The target is a bacterial enzyme, ribosomal RNA small subunit methyltransferase I. Its site is a short strand with the loops and helices around it, where nonpolar side chains lie among several arginines.

Target sequence: MPDTPEPTLTPGTLYLVATPIGNLEDITLRALRVLRQCDLIAAEDTRRTLQLLRHHQIQKPLLSCHAHNEAARAQQLVQRLRQGATVALVTDAGSPGISDPGERVVRAVLDAGLRVEPVPGPCALIAALTASGLPTAEFHFLGFLPHKPGARRRELERLRSIPGTWVLYESPHRIQRLLEELAELYPDRSVVVARELTKKFEQFLHGTAAEILARTRNAPLRGECVVLVGPQTASPPRVPEAAS

The starting design is a 94-residue minibinder: SAKLMKFLRAFQEFVRNVMAEIRNGQKVENLEEDVVVLAYYVEVIGGLVSKEDKEKLQKQQAEVEKGFKKNSASELYDALAELLKILKEIAAAQ

A model of the two together, with the target as the first chain:
Amino acid sequence: MPDTPEPTLTPGTLYLVATPIGNLEDITLRALRVLRQCDLIAAEDTRRTLQLLRHHQIQKPLLSCHAHNEAARAQQLVQRLRQGATVALVTDAGSPGISDPGERVVRAVLDAGLRVEPVPGPCALIAALTASGLPTAEFHFLGFLPHKPGARRRELERLRSIPGTWVLYESPHRIQRLLEELAELYPDRSVVVARELTKKFEQFLHGTAAEILARTRNAPLRGECVVLVGPQTASPPRVPEAAS
Amino acid sequence: SAKLMKFLRAFQEFVRNVMAEIRNGQKVENLEEDVVVLAYYVEVIGGLVSKEDKEKLQKQQAEVEKGFKKNSASELYDALAELLKILKEIAAAQ
Repeated sequence: MPDTPEPTLTPGTLYLVATPIGNLEDITLRALRVLRQCDLIAAEDTRRTLQLLRHHQIQKPLLSCHAHNEAARAQQLVQRLRQGATVALVTDAGSPGISDPGERVVRAVLDAGLRVEPVPGPCALIAALTASGLPTAEFHFLGFLPHKPGARRRELERLRSIPGTWVLYESPHRIQRLLEELAELYPDRSVVVARELTKKFEQFLHGTAAEILARTRNAPLRGECVVLVGPQTASPPRVPEAAS
Repeated sequence: SAKLMKFLRAFQEFVRNVMAEIRNGQKVENLEEDVVVLAYYVEVIGGLVSKEDKEKLQKQQAEVEKGFKKNSASELYDALAELLKILKEIAAAQ
């Protein structure tokens, strides 16, 4: 049988396009088709988006959409969608709406009675969670903790009452402080630190927070991290072998 | 061409958005990002128009970039208004 015709985009649709988190090979075939066929790309980080587009030899009109301007941009996007335009929403990396900026745009489009279609793909929290060995049936995603010490401590303490696996994002500058806080508050919990996800030097560190802190004391972690904390166990956690 | 007209509309919208932020008394956030977007549109449109129009765009791009560097709201606004005029003239000539 000859190949079927390439699907075309649905007019008046906002496409939520997942993008690579560290490896350009991770973009999906459907994501590329959407980016090539859409009328407009709404981007949180225009520099990173332009790098992705240039790599794939795609030129499309681009509209910045970030926390400072997202209310005005949501109105502009709704107007374009009502006129039948197709818009691809992309974030800095991974899936739109995870860690805030796309959520308000999606809500505005839905409130206007317009169509939203997700284009599945990379997501750092999911990649780390599923490869961690921790329970996945129930998890709580916090993103980045607050910068202010009091608010940060309060958020960490609140987790004690939350079942399942906890998932946090953390910067390389703050990861050792986070591990110190976890070692103090949750000394017996299993912790997994995933760094450099999808990249050449991808690393998973397993252990208690204290054990991971000891192994990284003289060799600081580089790059953004996903930190996972398993639920309280009935038995003491086993110390894992070398990181995966 | 349809591609040129889509990009001209998008570039005019970008210019109007920055002008509106200035008019509303808002700080121009993400100055470096705006310079990147400006350069992108000039590059793409410059490849689709006459040499004369490309040079007009590049000259006015430099004036807008001066406005960003000086952080002068009035100079930036005036440079953007002139850029918008040039874009409308290019669109009308199509």

All structures and binding changes here come from a computational model, and none is measured. Each design adds swaps to the parent sequence, the best one so far. Replaced residues always belong to the binder, and the partners they touch to the target.

In the binder's first helix, Asn17 touches Arg73 and hydrogen-bonds to Gln76. In its second, Glu33 hydrogen-bonds to Thr46, and Tyr40 rests against Leu50 and Leu62 while bonding to the Lys60 backbone. Which way does affinity move with N17K, E33G and Y40K?

Sharply downward, the model predicts, and it finds no reliable pose. Two new lysines face an already positive surface, and glycine may loosen the helix.

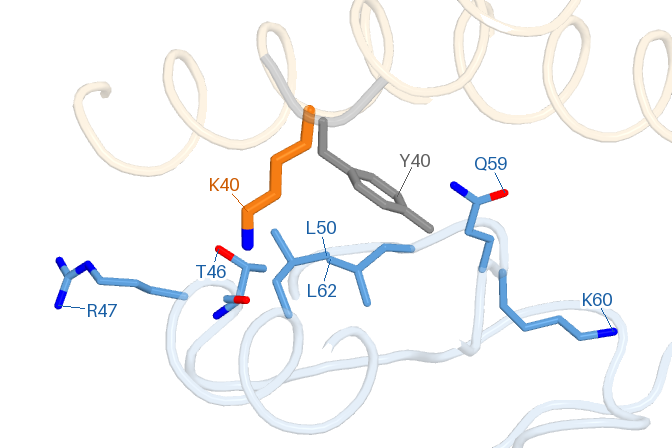
Y40K overlaid on the parent's pose near Leu50, Lys60 and Leu62, with the old side chain gray, the new one orange and target residues blue. The close-ups each come from a single predicted structure, whose polar contacts are dashed; the text counts only contacts that most of the models share.

Lys3, in the first helix, hydrogen-bonds to Gln59, and Glu32, in the second, grazes Arg47. Do K3Q, E32Q and Y40I, which takes the ring away from Leu50 and Leu62, cost any binding?

Yes, much predicted binding is lost, and the placement is uncertain. Isoleucine is nonpolar but probably lacks tyrosine's reach, and it cannot donate a side-chain hydrogen bond.

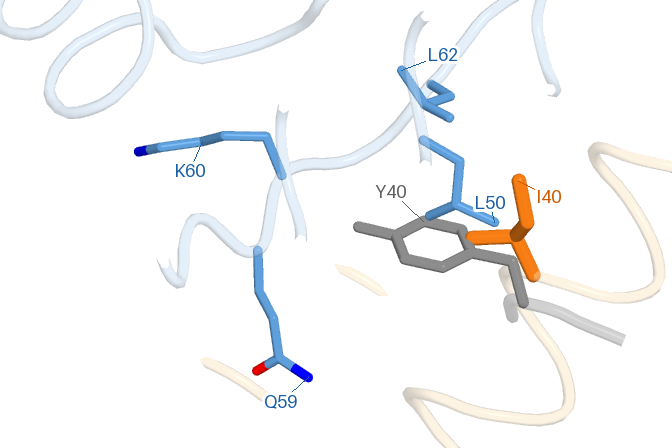
Y40I beside Leu50, Lys60 and Leu62.

Lys3 bonds to Gln59, nearby Lys6 pairs with Asp39, and second-helix Tyr41 lies against Pro61 while bonding to the Leu62 backbone. Does the K3L, K6R, Y41F design bind more tightly than the parent sequence?

Yes, it is predicted to bind more tightly, and it becomes the parent sequence. Leu3 only brushes Gln59, Arg6 has no lasting partner, and Phe41 keeps just the Pro61 contact. Elsewhere, the binder's Gln26 and Asn30 engage the target's His68, and its Asn17 shifts from Arg73 toward Gln76. The swapped positions themselves lose bonds, so their contacts do not explain the gain.

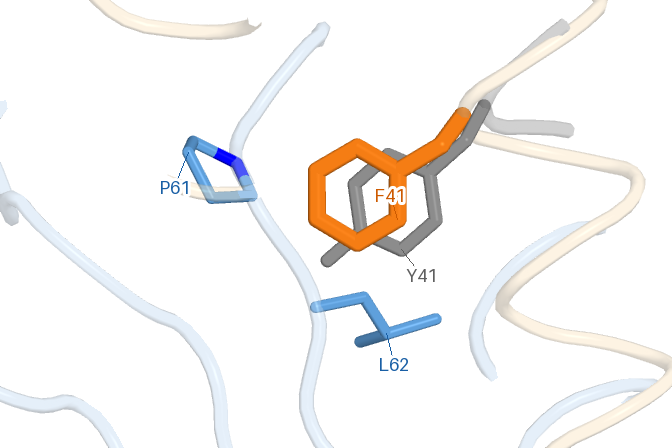
Y41F beside Pro61 and Leu62.

First-helix Glu13 forms a salt bridge with Arg80, Asn17 bonds to Gln76, and Tyr40 contacts Leu50, Lys60 and Leu62. Are E13K, N17M and Y40F bad news for binding?

Yes, predicted binding suffers badly, with no dependable pose. Lysine probably repels Arg80, while the other swaps remove hydrogen-bonding groups.

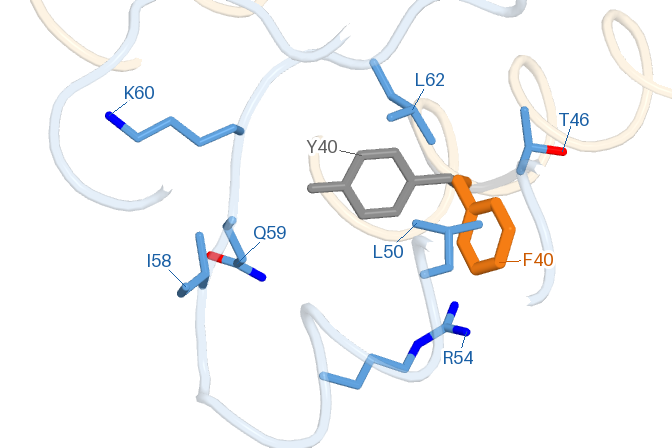
Y40F overlaid on the parent's pose near Leu50, Lys60 and Leu62.

In the first helix, Phe7 covers Gln59, Lys60 and Pro61, and Phe14 grazes Leu62. In the second, Asp34 bonds to Ser64 and pairs with Arg73. After F7I, F14I and D34L, does the binder attach better?

No, it is expected to attach far less well, and its position is unresolved. Isoleucines offer less surface than rings, and leucine cannot replace aspartate's polar bonds, so any of the three could contribute.

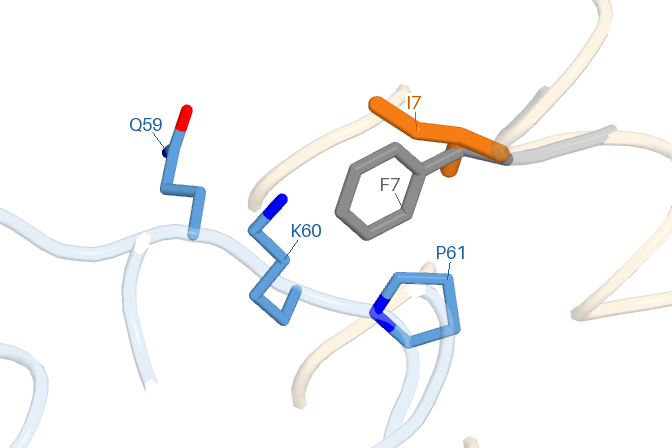
F7I overlaid on the parent's pose near Gln59, Lys60 and Pro61.

Gln26, in a binder loop, bonds to the His68 backbone, second-helix Val36 leans on Arg47, and Tyr40 sits by Leu50 and Leu62. Where does affinity go with Q26F, V36I and Y40H?

Steeply down in the prediction, with no trustworthy pose. Histidine, smaller and more polar than tyrosine, may suit the leucines poorly, and phenylalanine lacks glutamine's bonding amide.

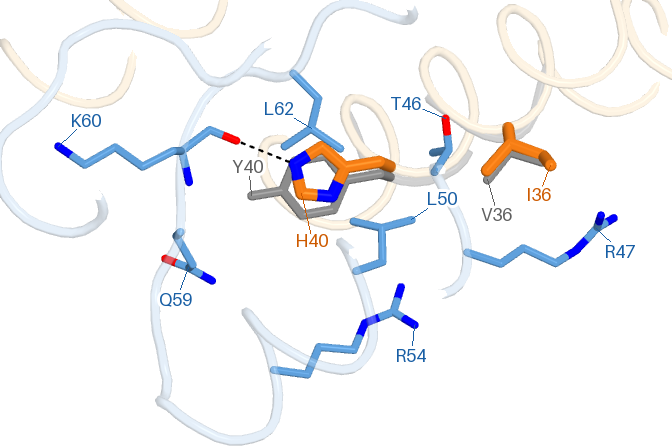
Y40H and V36I near Arg47, Leu50 and Leu62.

Leu3 brushes Gln59, Glu32 now forms a salt bridge with Arg47, and Tyr40 covers the two leucines. Is there a binding cost to L3F, E32R and Y40D?

Yes, the computed loss is large, and the binder finds no settled position. The likely problems are an arginine facing an arginine and a short, charged aspartate on a nonpolar patch.

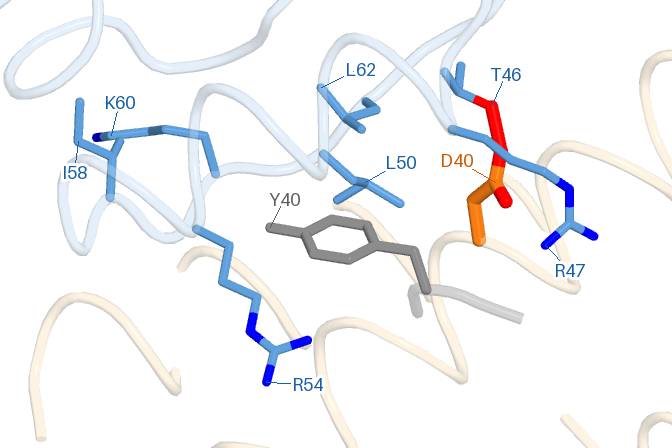
Y40D near Leu50, Lys60 and Leu62.

Phe7 lies across Gln59 to Pro61, second-helix Val37 touches Thr46 and Leu62, and Tyr40 shares that leucine. Does the F7M, V37D, Y40Q design bind more tightly than its parent?

No, modelled binding is much weaker, and no convincing complex forms. Aspartate and glutamine would be costly to bury around Leu62, since both give up favorable contact with water.

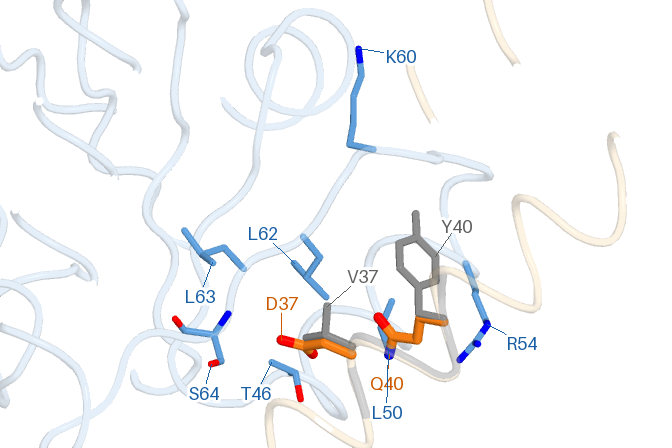
Y40Q and V37D overlaid on the parent's pose near Thr46, Leu50 and Leu62.

Glu33 bonds to Thr46 and touches His66, with the like-charged Asp45 close by. Phe41 rests on Pro61, and the binder's Gln61, in its third helix, has no regular partner. Do E33Q, F41Y and Q61M spell trouble for binding?

No, predicted binding rises, and this becomes the parent sequence. Gln33 keeps the old contacts and adds a bond from its backbone to Thr46. Tyr41 restores the bond to the Leu62 backbone, while Met61 stays out of contact. The binder's Phe14, Asp34 and Val36 gain the target's Leu63, His66 and Thr46 respectively, though its Asn17 and Tyr40 lose some packing. Relief of repulsion from Asp45 and the restored hydroxyl are both plausible causes, but neither is tested alone.

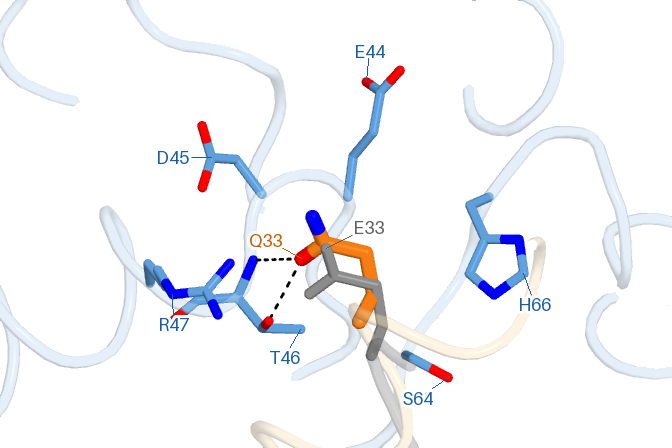
E33Q among Asp45, Thr46 and His66.

Arg6 now touches Pro61 near the like-charged Lys60, Glu32 pairs with Arg47, and Tyr41 holds Pro61 and Leu62. Does the binder attach better after R6M, E32Y and Y41A?

No, the model has it attaching much less well. None of the new residues keeps a steady contact, and the pose shifts. The binder's Asp34, Val36 and Glu43 also lose their links to His66, Arg47 and Arg54 respectively. Removing a ring and a salt bridge may leave too little to hold the second helix in place.

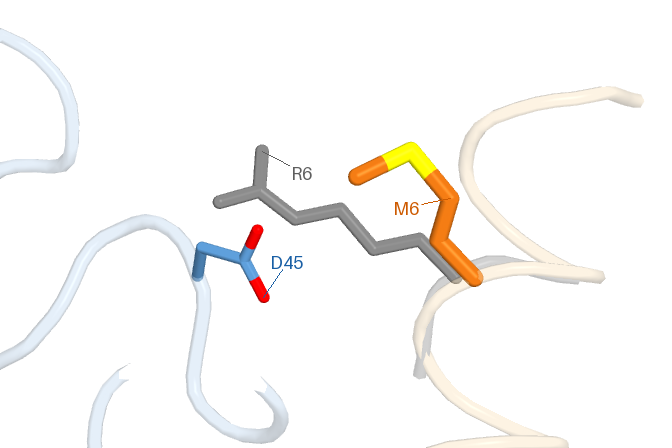
R6M with the target's Asp45, the old binder overlaid on the new pose.

Phe14 now lies against Leu63 and Ser64, Val37 against Thr46 and Leu62, and Tyr41 against Pro61. In which direction do F14K, V37D and Y41V move affinity?

Far downward, by prediction, leaving the pose in doubt. Two charges arrive where nonpolar side chains meet the target's strand, and valine is probably too short to stand in for tyrosine.

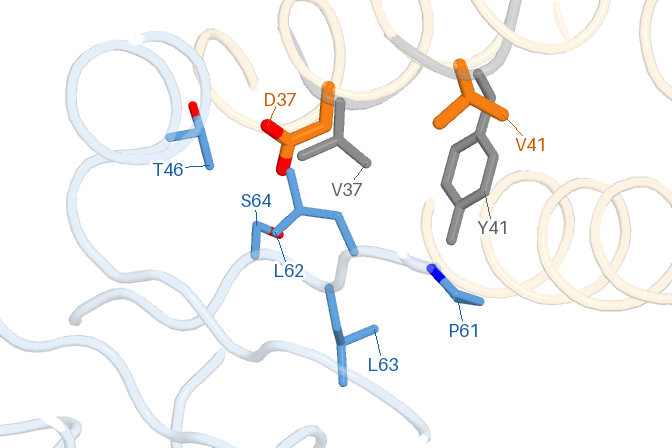
V37D and Y41V overlaid on the parent's pose near Thr46, Pro61 and Leu62.

The same residues, Phe14, Val37 and Tyr41, line the target from Pro61 to Ser64. Do F14L, V37I and Y41F cost anything in binding?

Yes, predicted binding falls heavily. Leu14 only skims Leu63 and Arg73, Ile37 adds contacts with Leu63 and Ser64, and Phe41 loses the backbone bond. The binder's Gln33, Asp34 and Val36 give up some links to Thr46 and His66. Since Phe41 appears in an earlier improvement, the smaller residue at 14 or crowding at 37 may matter more.

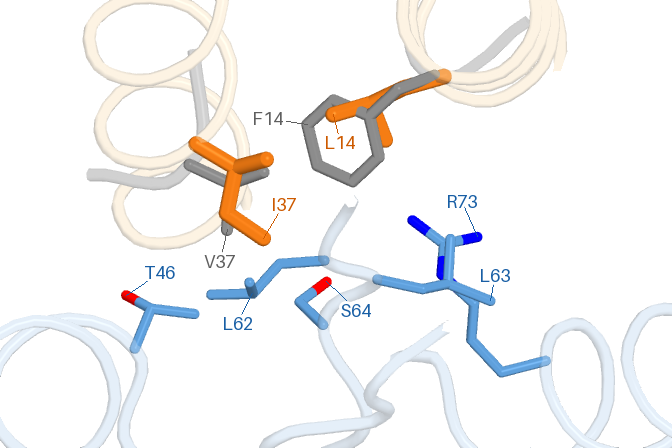
V37I and F14L near Thr46, Leu62, Leu63 and Arg73.

In the first helix, Glu13 pairs with Arg80 and Glu21 with Arg73, while Tyr40 in the second covers Leu50 and Leu62. Is binding tighter with E13Q, E21L and Y40E?

No, it is computed to be far weaker, without a credible pose. Neither salt bridge can form, and the added glutamate probably suits the leucines badly.

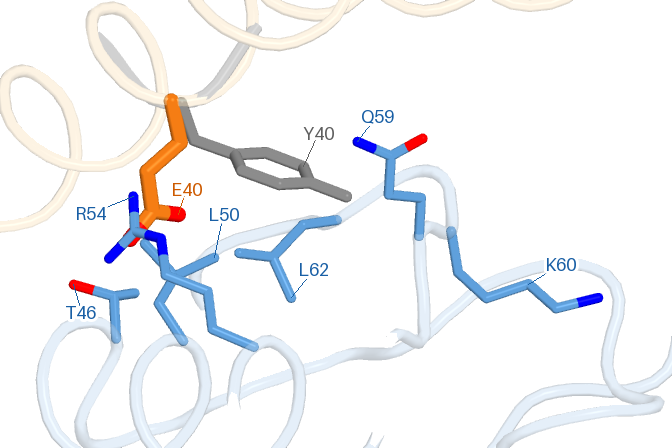
Y40E overlaid on the parent's pose near Leu50, Lys60 and Leu62.

Glu21 and Glu32 pair with Arg73 and Arg47, and Tyr40 bonds to the Lys60 backbone. Are E21I, E32S and Y40F bad news?

Yes, expected binding suffers greatly, and the docking is uncertain. The ring survives, which suggests that it is not enough once its hydroxyl and two acidic groups are gone.

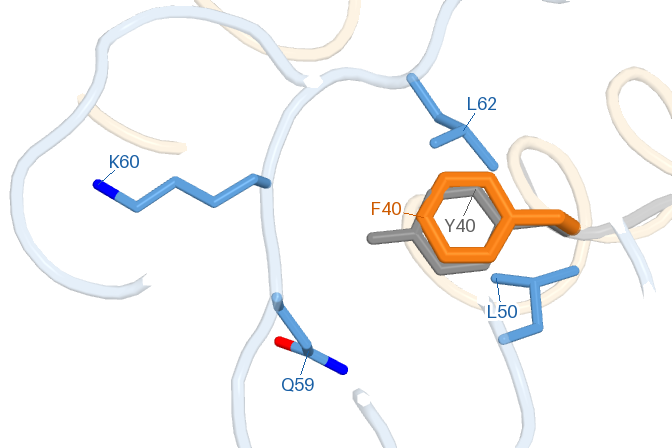
Y40F overlaid on the parent's pose beside Leu50, Gln59, Lys60 and Leu62.

First-helix Ala10 sits against Pro61, Glu13 pairs with Arg80, and Val37 touches Thr46 and Leu62. Do A10L, E13K and V37S make the binder attach better?

No, predicted attachment is much poorer, with no clear placement. Leucine may crowd the proline, lysine may repel the arginine, and serine offers little nonpolar surface.

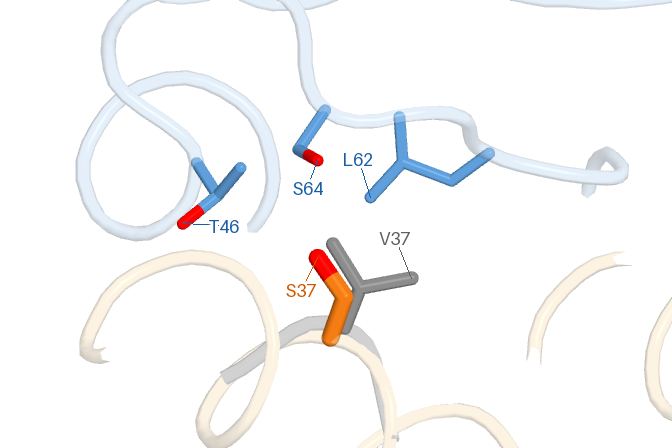
V37S overlaid on the parent's pose near Thr46, Leu62 and Ser64.

Glu32 pairs with Arg47, Asp34 binds Ser64, His66 and Arg73, and Tyr41 meets Pro61 and Leu62. Which way does affinity go after E32V, D34N and Y41H?

Well down in the model, which cannot place the binder reliably. Asparagine keeps aspartate's shape but not its charge, so two salt bridges are forfeited, and histidine may fall short of the Leu62 backbone.

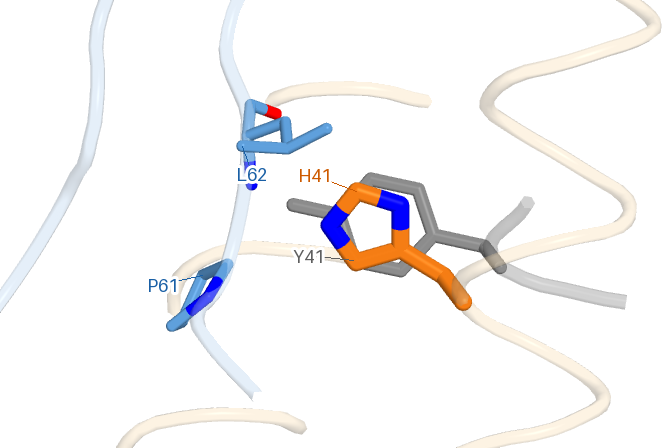
Y41H beside Pro61 and Leu62.

Glu13 and Glu21 pair with Arg80 and Arg73, and Tyr41 rests on Pro61. Do E13Y, E21Y and Y41S carry a binding cost?

Yes, a large predicted one. Tyr13 settles against Gln76 and Tyr21 against His68, while Ser41 has no stable partner. The binder's Phe14, Asp34 and Val37 pick up Arg73, Asn69 and Leu63 respectively, and its Gln33 loses a bond to Thr46. The new contacts apparently cannot repay two salt bridges and the ring at 41.

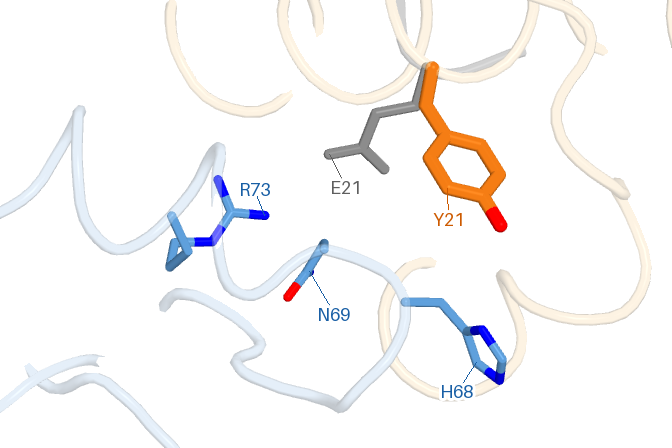
E21Y near His68, Asn69 and Arg73.

Phe7 and Tyr41 both touch Pro61, and Asp34 links Ser64, His66 and Arg73. Does the F7L, D34T, Y41M design bind more tightly than the parent sequence?

No, predicted binding is far weaker, and the pose is unreliable. Losing both rings at the proline and the charge facing Arg73 could account for it.

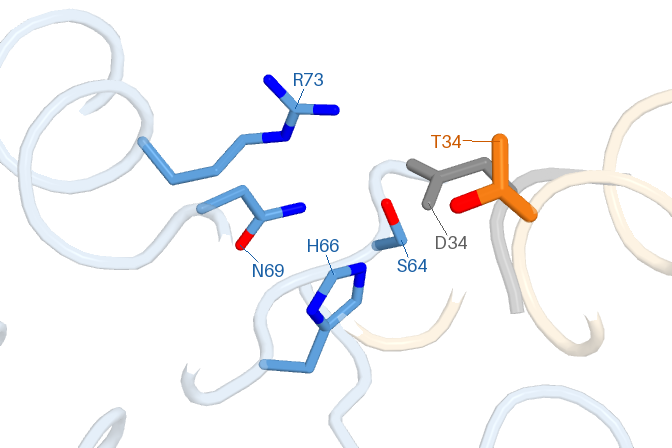
D34T overlaid on the parent's pose near Ser64, His66 and Arg73.

The best design overall carries K3L, K6R, E33Q and Q61M, with tyrosine back at 41. It is predicted to bind far better than the start, through a confidently modelled interface.

Final sequence: SALLMRFLRAFQEFVRNVMAEIRNGQKVENLEQDVVVLAYYVEVIGGLVSKEDKEKLQKQMAEVEKGFKKNSASELYDALAELLKILKEIAAAQ

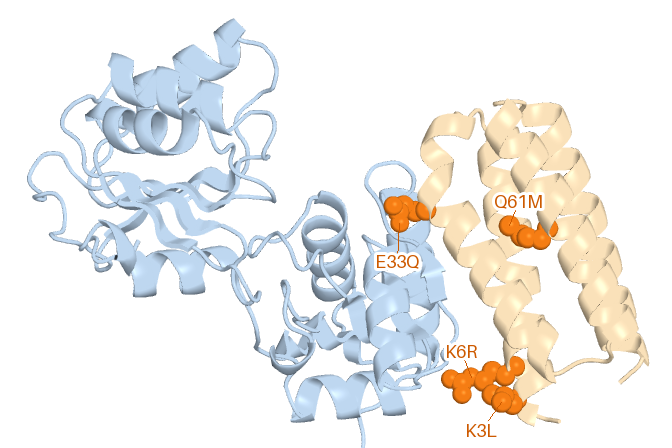
The final complex, with the target pale blue, the binder pale orange and side chains that differ from the start as orange spheres.

Because swaps always come in groups, the preference at any one position is an inference. The predictions favor a nonpolar, largely aromatic center. The binder's Tyr40 covers the target's Leu50 and Leu62 and bonds to the Lys60 backbone, and every design replacing it fares far worse. Binder positions 7 and 41 favor rings against Pro61, with phenylalanine tolerated at 41 in one setting. Phe14 meets Leu63, while Ala10 and Val37 supply compact packing.

Around that center, the predictions favor acids at binder positions 13, 21, 32, 34 and 43, facing the target's Arg80, Arg73, Arg47 and Arg54, although 43 is never varied. Neutral glutamine appears to suit position 33, beside the target's Asp45 and Thr46. The changes to avoid are positive charges opposite the arginines, neutralizing those salt bridges, charged or small polar side chains against the leucines, and shrinking the aromatic residues.